Tuning a minibinder against phosphoglycerate mutase

Our target is an Actinomycetes phosphoglycerate mutase: MAASLTLLLVRHGQSEWNAAGLMQGQTPHVPLTELGHQQAARAAAELAGLARDGAGPGALLSSDLLRAVQTAEHCATATGLGVGTTPALREQGYGVLEGRPSRELWDVVDWTDPHWSAEGGESLAQLHGRVAALLGQLLADPPAPVLALVTHGDTIRAAQAVAAGLGPDRLPAVTPHNGSVTRLELDG

Our starting design is a minibinder of 68 residues: MIRLSEEEKDRFISRLIDAAEAAGESPSPNQLGYARSQVDRFPSKADLVEEMARVFNLPGLTEEDLFG

Predicted starting complex, target first:
């Protein structure tokens, strides 16, 4: 008997460090910009629209990082759902590289090695593993048949790889836009 | 196939970052490393620009933006 779960993966709206070009990782205190709030409101309206069509989320979970929480608050207002938070939905941690201009780091990050990590950060393998564990838990005991997850760019890429049965060396190249909603189906 | 010197690849990356930031996008080091590794794997600049537009969410990206 196959279980199934529909995920609506929301990438947080533009944060101040997105706008400044700074590496964020798991830095917790960075808020949304004005544009980020507008993007979050549009994502929230998309979720509310799905609810009116009978395809909307029955539960809402968010990364506990401020930029995700602020985005989730827009979604909560639009859908009437409460917000649960979990660190399992956080972005890839970049440790000592957080706060540095990302344009300076493209040749520091070893994108070819899924086990490479910055000091105090995470590898792609670690990100993939914690996302796989979370999605497995949700599929085993879903809080609703459709679940909205407010999260981050690389975390969405990891979720897509996990759902496709792909390893940490095969995350999709495309990163979703700030404020985008990506649908993902899980089948057990 | 496209073939760029290391200096030309660095300029390509710099221009790609500039285009992304002008569009309000914040490219990651993973995306930029991927981009640099792909330059020599495309038969034309037009094909490369199409892939960069897709990966970086830059639908208005042009060959002139990256290669001048």
């Amino acid at each position: 008997m196959a279980a199934s779960l529909t995920l609506l993966l929301v990438r947080h709206g533009q944060s101040e460090w997105n706008a400044a070009g700074l590496m964020q990782g798991q830095t917790p205190h960075v808020p949304l910009t004005e544009l980020g709030h507008q993007q979050a409101a549009r994502a929230a309206a998309e979720l509310a629209g799905l609810a009116r069509d009978g395809a909307g989320p029955g539960a809402l979970l968010s990364s506990d990082l401020l930029r995700a929480v602020q985005t989730a608050e827009h979604c909560a207002t639009a859908t009437g759902l409460g917000v649960g938070t979990t660190p399992a939905l956080r972005e890839q941690g970049y440790g000592v590289l957080e706060g540095r201009p990302s344009r300076e780091l493209w040749d520091v990050v070893d994108w070819t090695d899924p086990h490479w990590s910055a000091e105090g950060g995470e590898s792609l393998a670690q990100l993939h593993g914690r996302v796989a564990a979370l999605l497995g838990q949700l599929l085993a005991d879903p809080p609703a048949p459709v679940l909205a997850l407010v999260t981050h760019g690389d975390t969405i890429r990891a979720a897509q790889a996990v759902a496709a049965g792909l390893g940490p060396d095969r995350l999709p190249a495309v990163t979703p836009h700030n404020g985008s909603v990506t649908r993902l189906e899980l089948d057990g | 196939m496209i073939r760029l010197s290391e200096e030309e690849k660095d300029r390509f990356i710099s221009r790609l970052i500039d285009a992304a930031e002008a569009a309000g996008e914040s490219p990651s080091p993973n995306q930029l490393g991927y981009a640099r590794s792909q330059v020599d794997r495309f038969p034309s600049k037009a094909d490369l620009v199409e892939e960069m537009a897709r990966v970086f969410n830059l639908p208005g990206l042009t060959e002139e933006d990256l290669f001048g």

Consider the site. The binder's first helix lies against target R103 and W106, its second meets a largely nonpolar surface including target M23, W106 and W111, and its third, with the following loop, reaches target A173 through H177. All the structures and binding effects we discuss are computed, not measured. Each variant adds a mutation to the working design, the best one so far.

We begin with P27Y, in the loop between the binder's first two helices, where proline only grazes target S102. Is the binder predicted to bind better with tyrosine?

Prediction: No, about the same. Tyrosine rests against target S102, but binder N57 loses its hydrogen bond to the backbone of target T175. Gains and losses may cancel, and we keep proline.

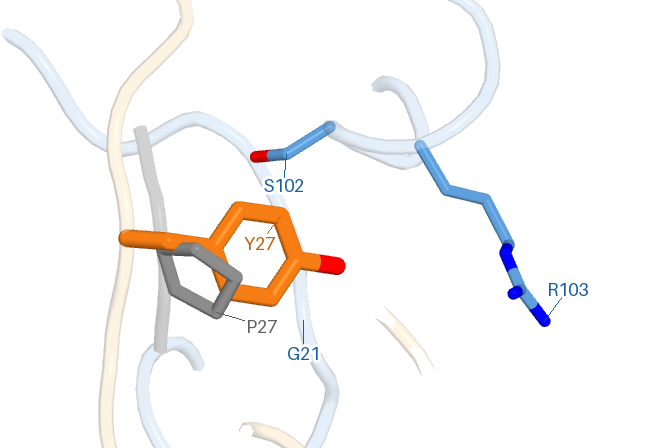
P27Y is shown near target G21, S102 and R103, with the old side chain gray, the new one orange and target residues blue. In every panel, a dashed line is a polar contact in that particular model; the discussion ignores those that don't recur across predictions.

E50R reverses a charge on the binder's third helix, where glutamate has no lasting contact with the target. Is modelled binding lower or higher afterward?

Prediction: Neither; essentially the same. Arginine finds no steady partner either, which probably explains why the charge matters so little. Glutamate stays.

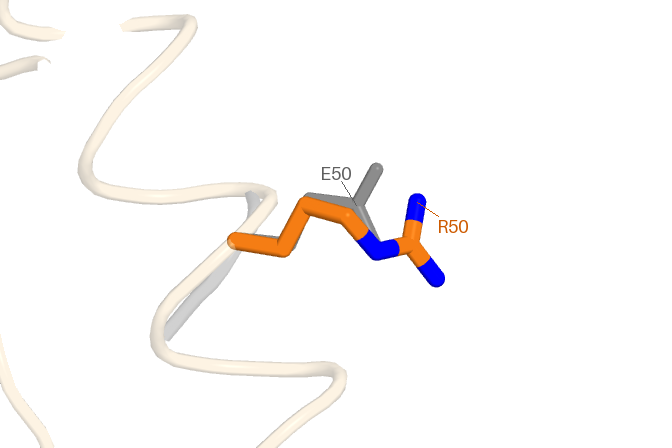
E50R is shown with no target residue near enough to draw.

I13V shortens a side chain on the binder's first helix that leans on target W106. Should we expect this variant to retain less affinity than the working design?

Prediction: No, it retains about the same. Valine still reaches target W106, and binder D10 now settles against that ring too. Either branched, nonpolar residue seems adequate, and we keep isoleucine.

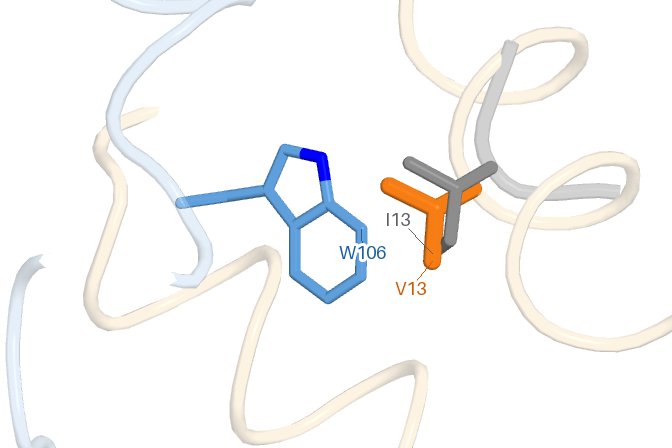
I13V is shown beside target W106.

V55I enlarges a residue on the binder's third helix that sits against target A173. True or false: this strengthens predicted binding.

Prediction: False; binding is essentially unchanged. Isoleucine touches the same alanine, whose backbone gains a hydrogen bond from binder Q31. The extra carbon apparently finds little more to cover, so valine remains.

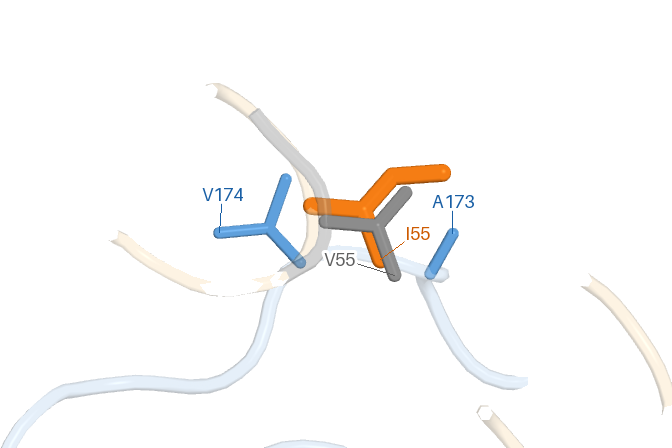
V55I is shown with target A173 and V174.

E25N replaces an acid with a shorter, neutral amide in the binder's first loop, where glutamate just brushes target H177. Determine whether computed binding rises.

Prediction: Yes, it rises. Asparagine hydrogen bonds to target R11 and lies against target H177. The binder shifts, and the backbone of its S26 bonds to target R11 and N178, while its D18 and E21 give up salt bridges to target R103. The smaller side chain plausibly lets the loop seat more closely, outweighing those losses. E25N enters the working design.

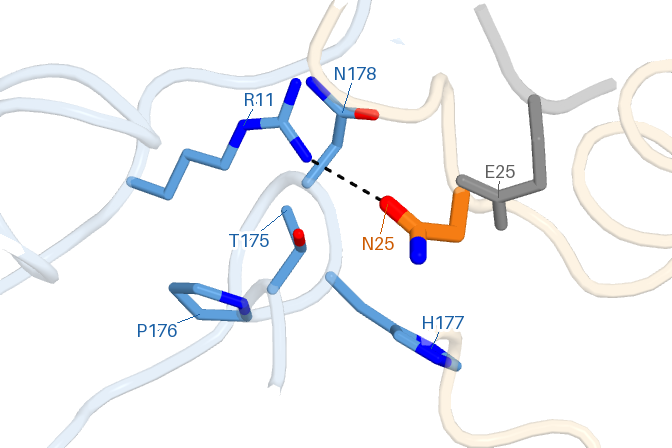
E25N is shown among target R11, T175, H177 and N178.

Q31N shortens an amide on the binder's second helix. Glutamine lies against target R157 and T175, and hydrogen bonds to T175 and the backbone of target A173. Does the modelled binder bind better with asparagine?

Prediction: No, worse. Asparagine keeps those hydrogen bonds and adds one to target R157, but the packing disappears, and binder N30 loses its bond to target D154. Glutamine's length probably provides a fit that polar bonding alone cannot replace. We retain it.

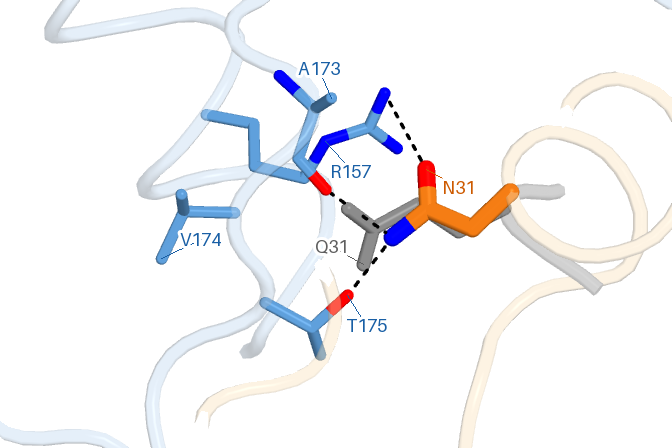
Q31N is shown with target R157, A173 and T175.

Y34V exchanges a large aromatic residue for a small, branched one on the binder's second helix. In the working design, tyrosine rests on target T112. Is predicted binding lower or higher with valine?

Prediction: Higher. Valine meets target W111 instead, and binder N25 gains a hydrogen bond to the backbone of target T175, although binder N30 loses its bonds to target Q92 and Y94. A compact nonpolar group may fit well against the broad tryptophan ring. We carry Y34V forward with E25N.

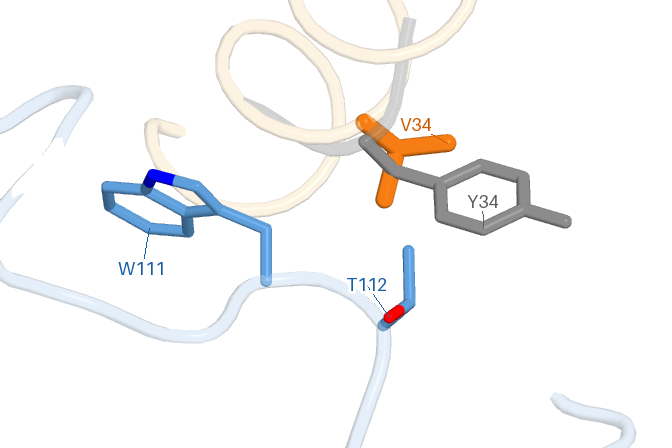
Y34V is shown beside target W111 and T112.

R41H lies farther along the binder's second helix, where arginine has no persistent target partner. Is this variant expected to hold less affinity than the working design?

Prediction: No, it holds about the same. Histidine also makes no lasting contact, suggesting that the position lies outside the interface. Arginine stays.

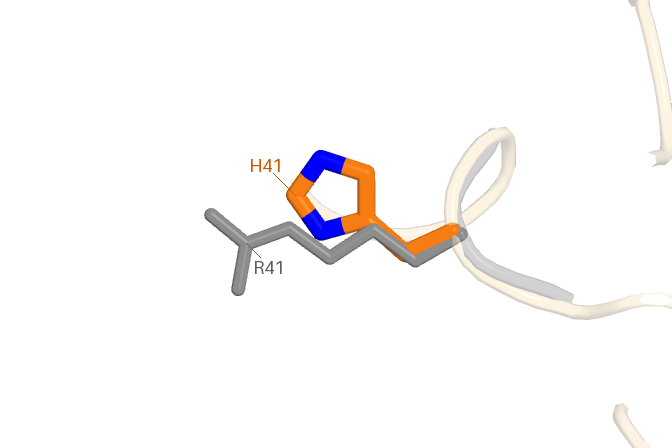
R41H is shown without target residues, as none is close enough to include.

S26D introduces a negative charge into the binder's first loop. Serine touches target N18 and hydrogen bonds to target N178, while its backbone bonds to target R11 and N178. True or false: aspartate strengthens computed binding.

Prediction: False; binding gets much weaker. Aspartate forms a salt bridge with target R11 and a hydrogen bond to target N18. However, the bonds from binder positions 24 and 26 to target N178 vanish, as does that from binder N25 to target T175. An attractive charge pair seems to pull the loop out of a better arrangement, so we keep serine.

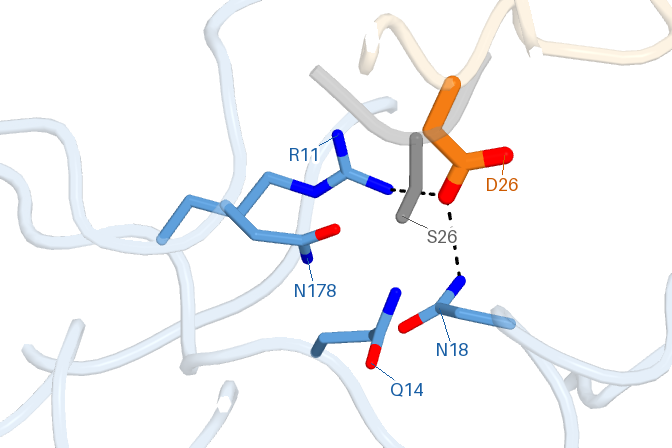
S26D is shown among target R11, Q14, N18 and N178.

N25E puts glutamate back in the same loop, now with binder V34 present. Asparagine lies against target H177 and bonds to target R11 and the T175 backbone. Determine whether predicted binding rises.

Prediction: No, it falls sharply. Glutamate hydrogen bonds to target H177 but forms no salt bridge with target R11, and the backbones of binder G24 and S26 let go of target N178. As the earlier exchange suggested, this spot appears to suit a short, neutral amide. Asparagine remains.

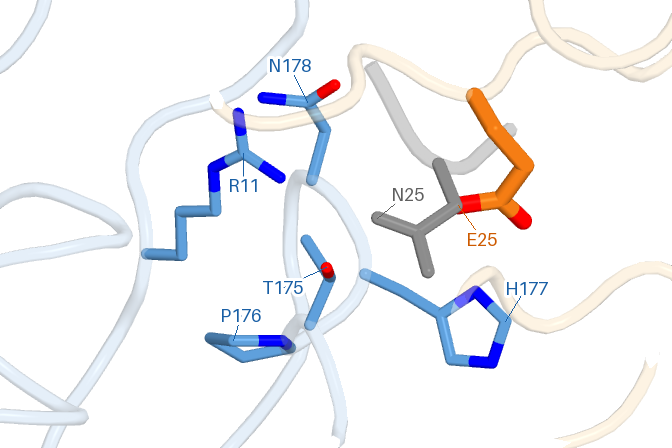
N25E is shown with target R11, T175, H177 and N178.

G33W places the largest side chain on the binder's second helix, where glycine only skims target W106 and W111. Do we expect better binding with tryptophan?

Prediction: No, far worse. Tryptophan presses against target D107, V109, D110 and W111, and hydrogen bonds to D110. Yet the binder moves, separating its G24 from target N178 and its N25 from target R11. Making room for the ring likely unseats the loop. We keep glycine.

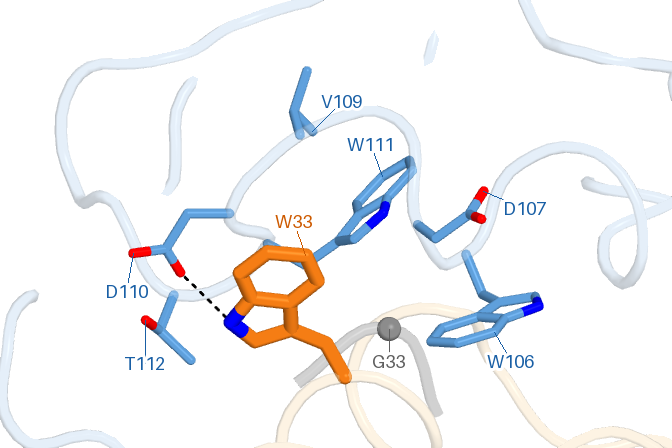
G33W is shown near target W106, D107, V109, D110 and W111.

L32Y changes the neighboring binder residue, a leucine nestled against target W106. Is computed binding lower or higher with an aromatic ring here?

Prediction: Much lower. Tyrosine makes no stable target contact, and binder G24 and N25 again lose their respective bonds to target N178 and R11. The longer, stiffer side chain presumably cannot fit as leucine does, so leucine stays.

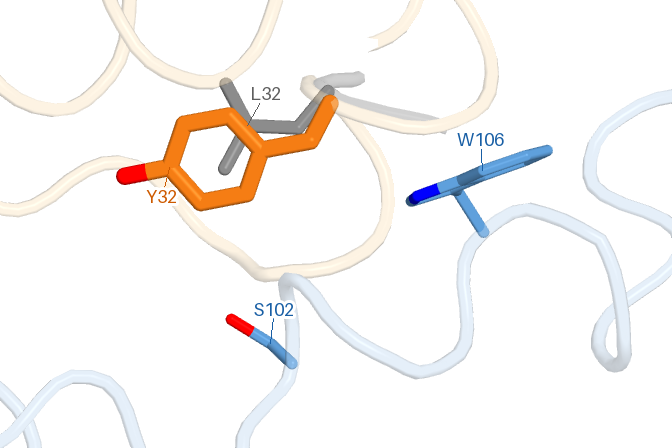
L32Y is shown with target S102 and W106.

G24S adds a small side chain to the binder's first loop, where glycine makes a backbone-to-backbone hydrogen bond with target N178. Is this variant predicted to retain less affinity than the working design?

Prediction: Yes, it retains less. The serine backbone bonds to target Q39 instead, while binder N25 loses its bond to target T175 and the binder S26 side chain releases target N178. Glycine may permit a turn that serine adopts less readily, and we keep it.

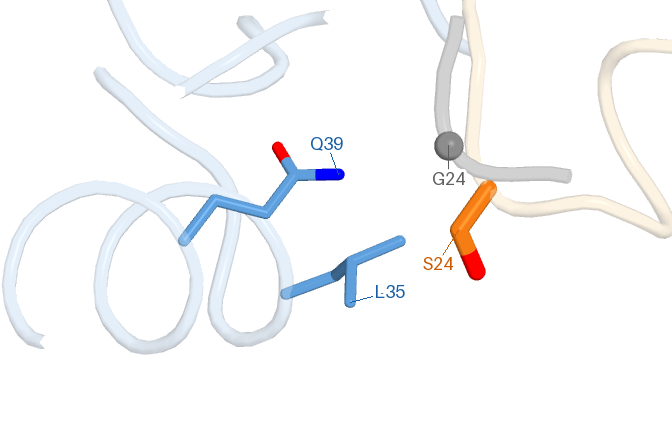
G24S is shown near target L35 and Q39.

D10E lengthens an acid on the binder's first helix that lightly touches target W106. True or false: this strengthens modelled binding.

Prediction: False; binding is essentially unchanged. Glutamate only grazes target R103 and W106, apparently too peripheral to form a steady salt bridge. Aspartate remains.

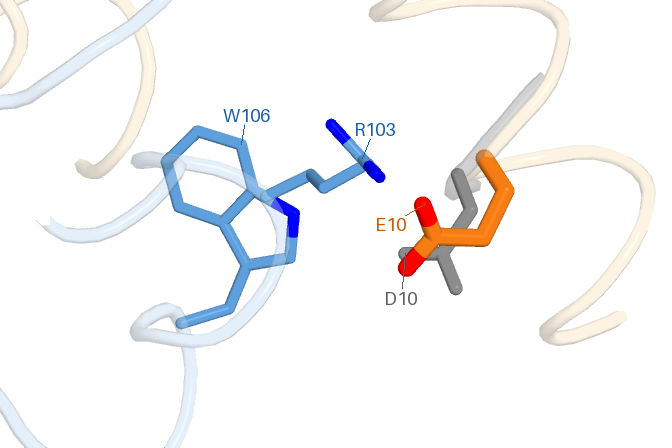
D10E is shown beside target R103 and W106.

N30Q lengthens an amide on the binder's second helix, where asparagine touches target W111 and hydrogen bonds to target R157. Determine whether predicted binding rises.

Prediction: Yes, it rises. Glutamine preserves those contacts, reaches target L124 and bonds to the backbone of target W111. Binder Q31 also gains a hydrogen bond to target R157 and contact with target A173. The added length seems to reach new partners without sacrificing the old ones. N30Q joins the working design.

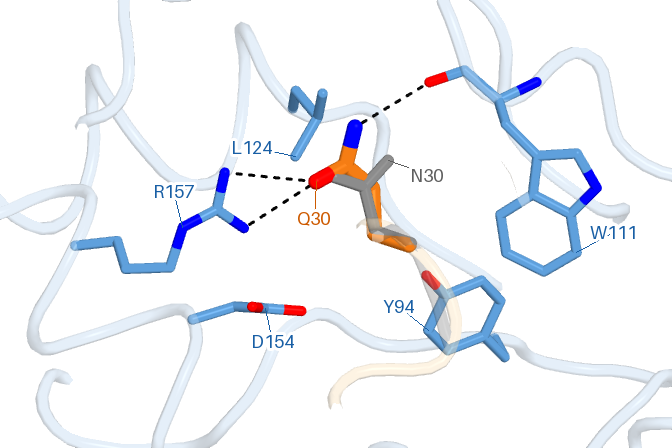
N30Q is shown among target Y94, W111, L124, D154 and R157.

The best design overall combines E25N, N30Q and Y34V. It is predicted to bind far better than the starting design, and its interface is modelled with confidence.

Its sequence is: MIRLSEEEKDRFISRLIDAAEAAGNSPSPQQLGVARSQVDRFPSKADLVEEMARVFNLPGLTEEDLFG

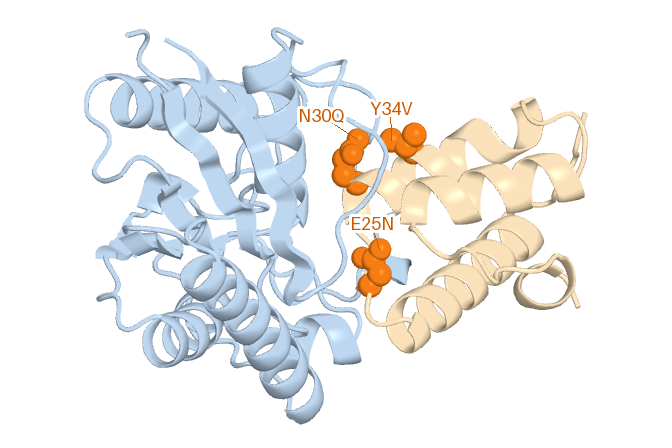
The whole final complex is shown with the target pale blue, the binder pale orange and side chains that differ from the start as orange spheres.

What, then, does this target want? The predictions favor a closely seated binder loop, with glycine at 24, a short neutral amide at 25 and serine at 26, bonding to target R11, T175 and N178. On the second helix they favor glutamines at 30 and 31, long enough to combine packing with hydrogen bonds around target R157, along with leucine at 32 against target W106 and compact valine at 34 against target W111. Binder positions 13 and 55 accept either valine or isoleucine, and the mutations tried at 10, 27, 41 and 50 make little difference.

The predictions disfavor acids at binder positions 25 and 26, serine at 24, a shorter amide at 31 and bulky aromatics at 32 and 33. Here a new salt bridge or a broad new contact appears to be a poor trade when it costs the loop its hydrogen bonds.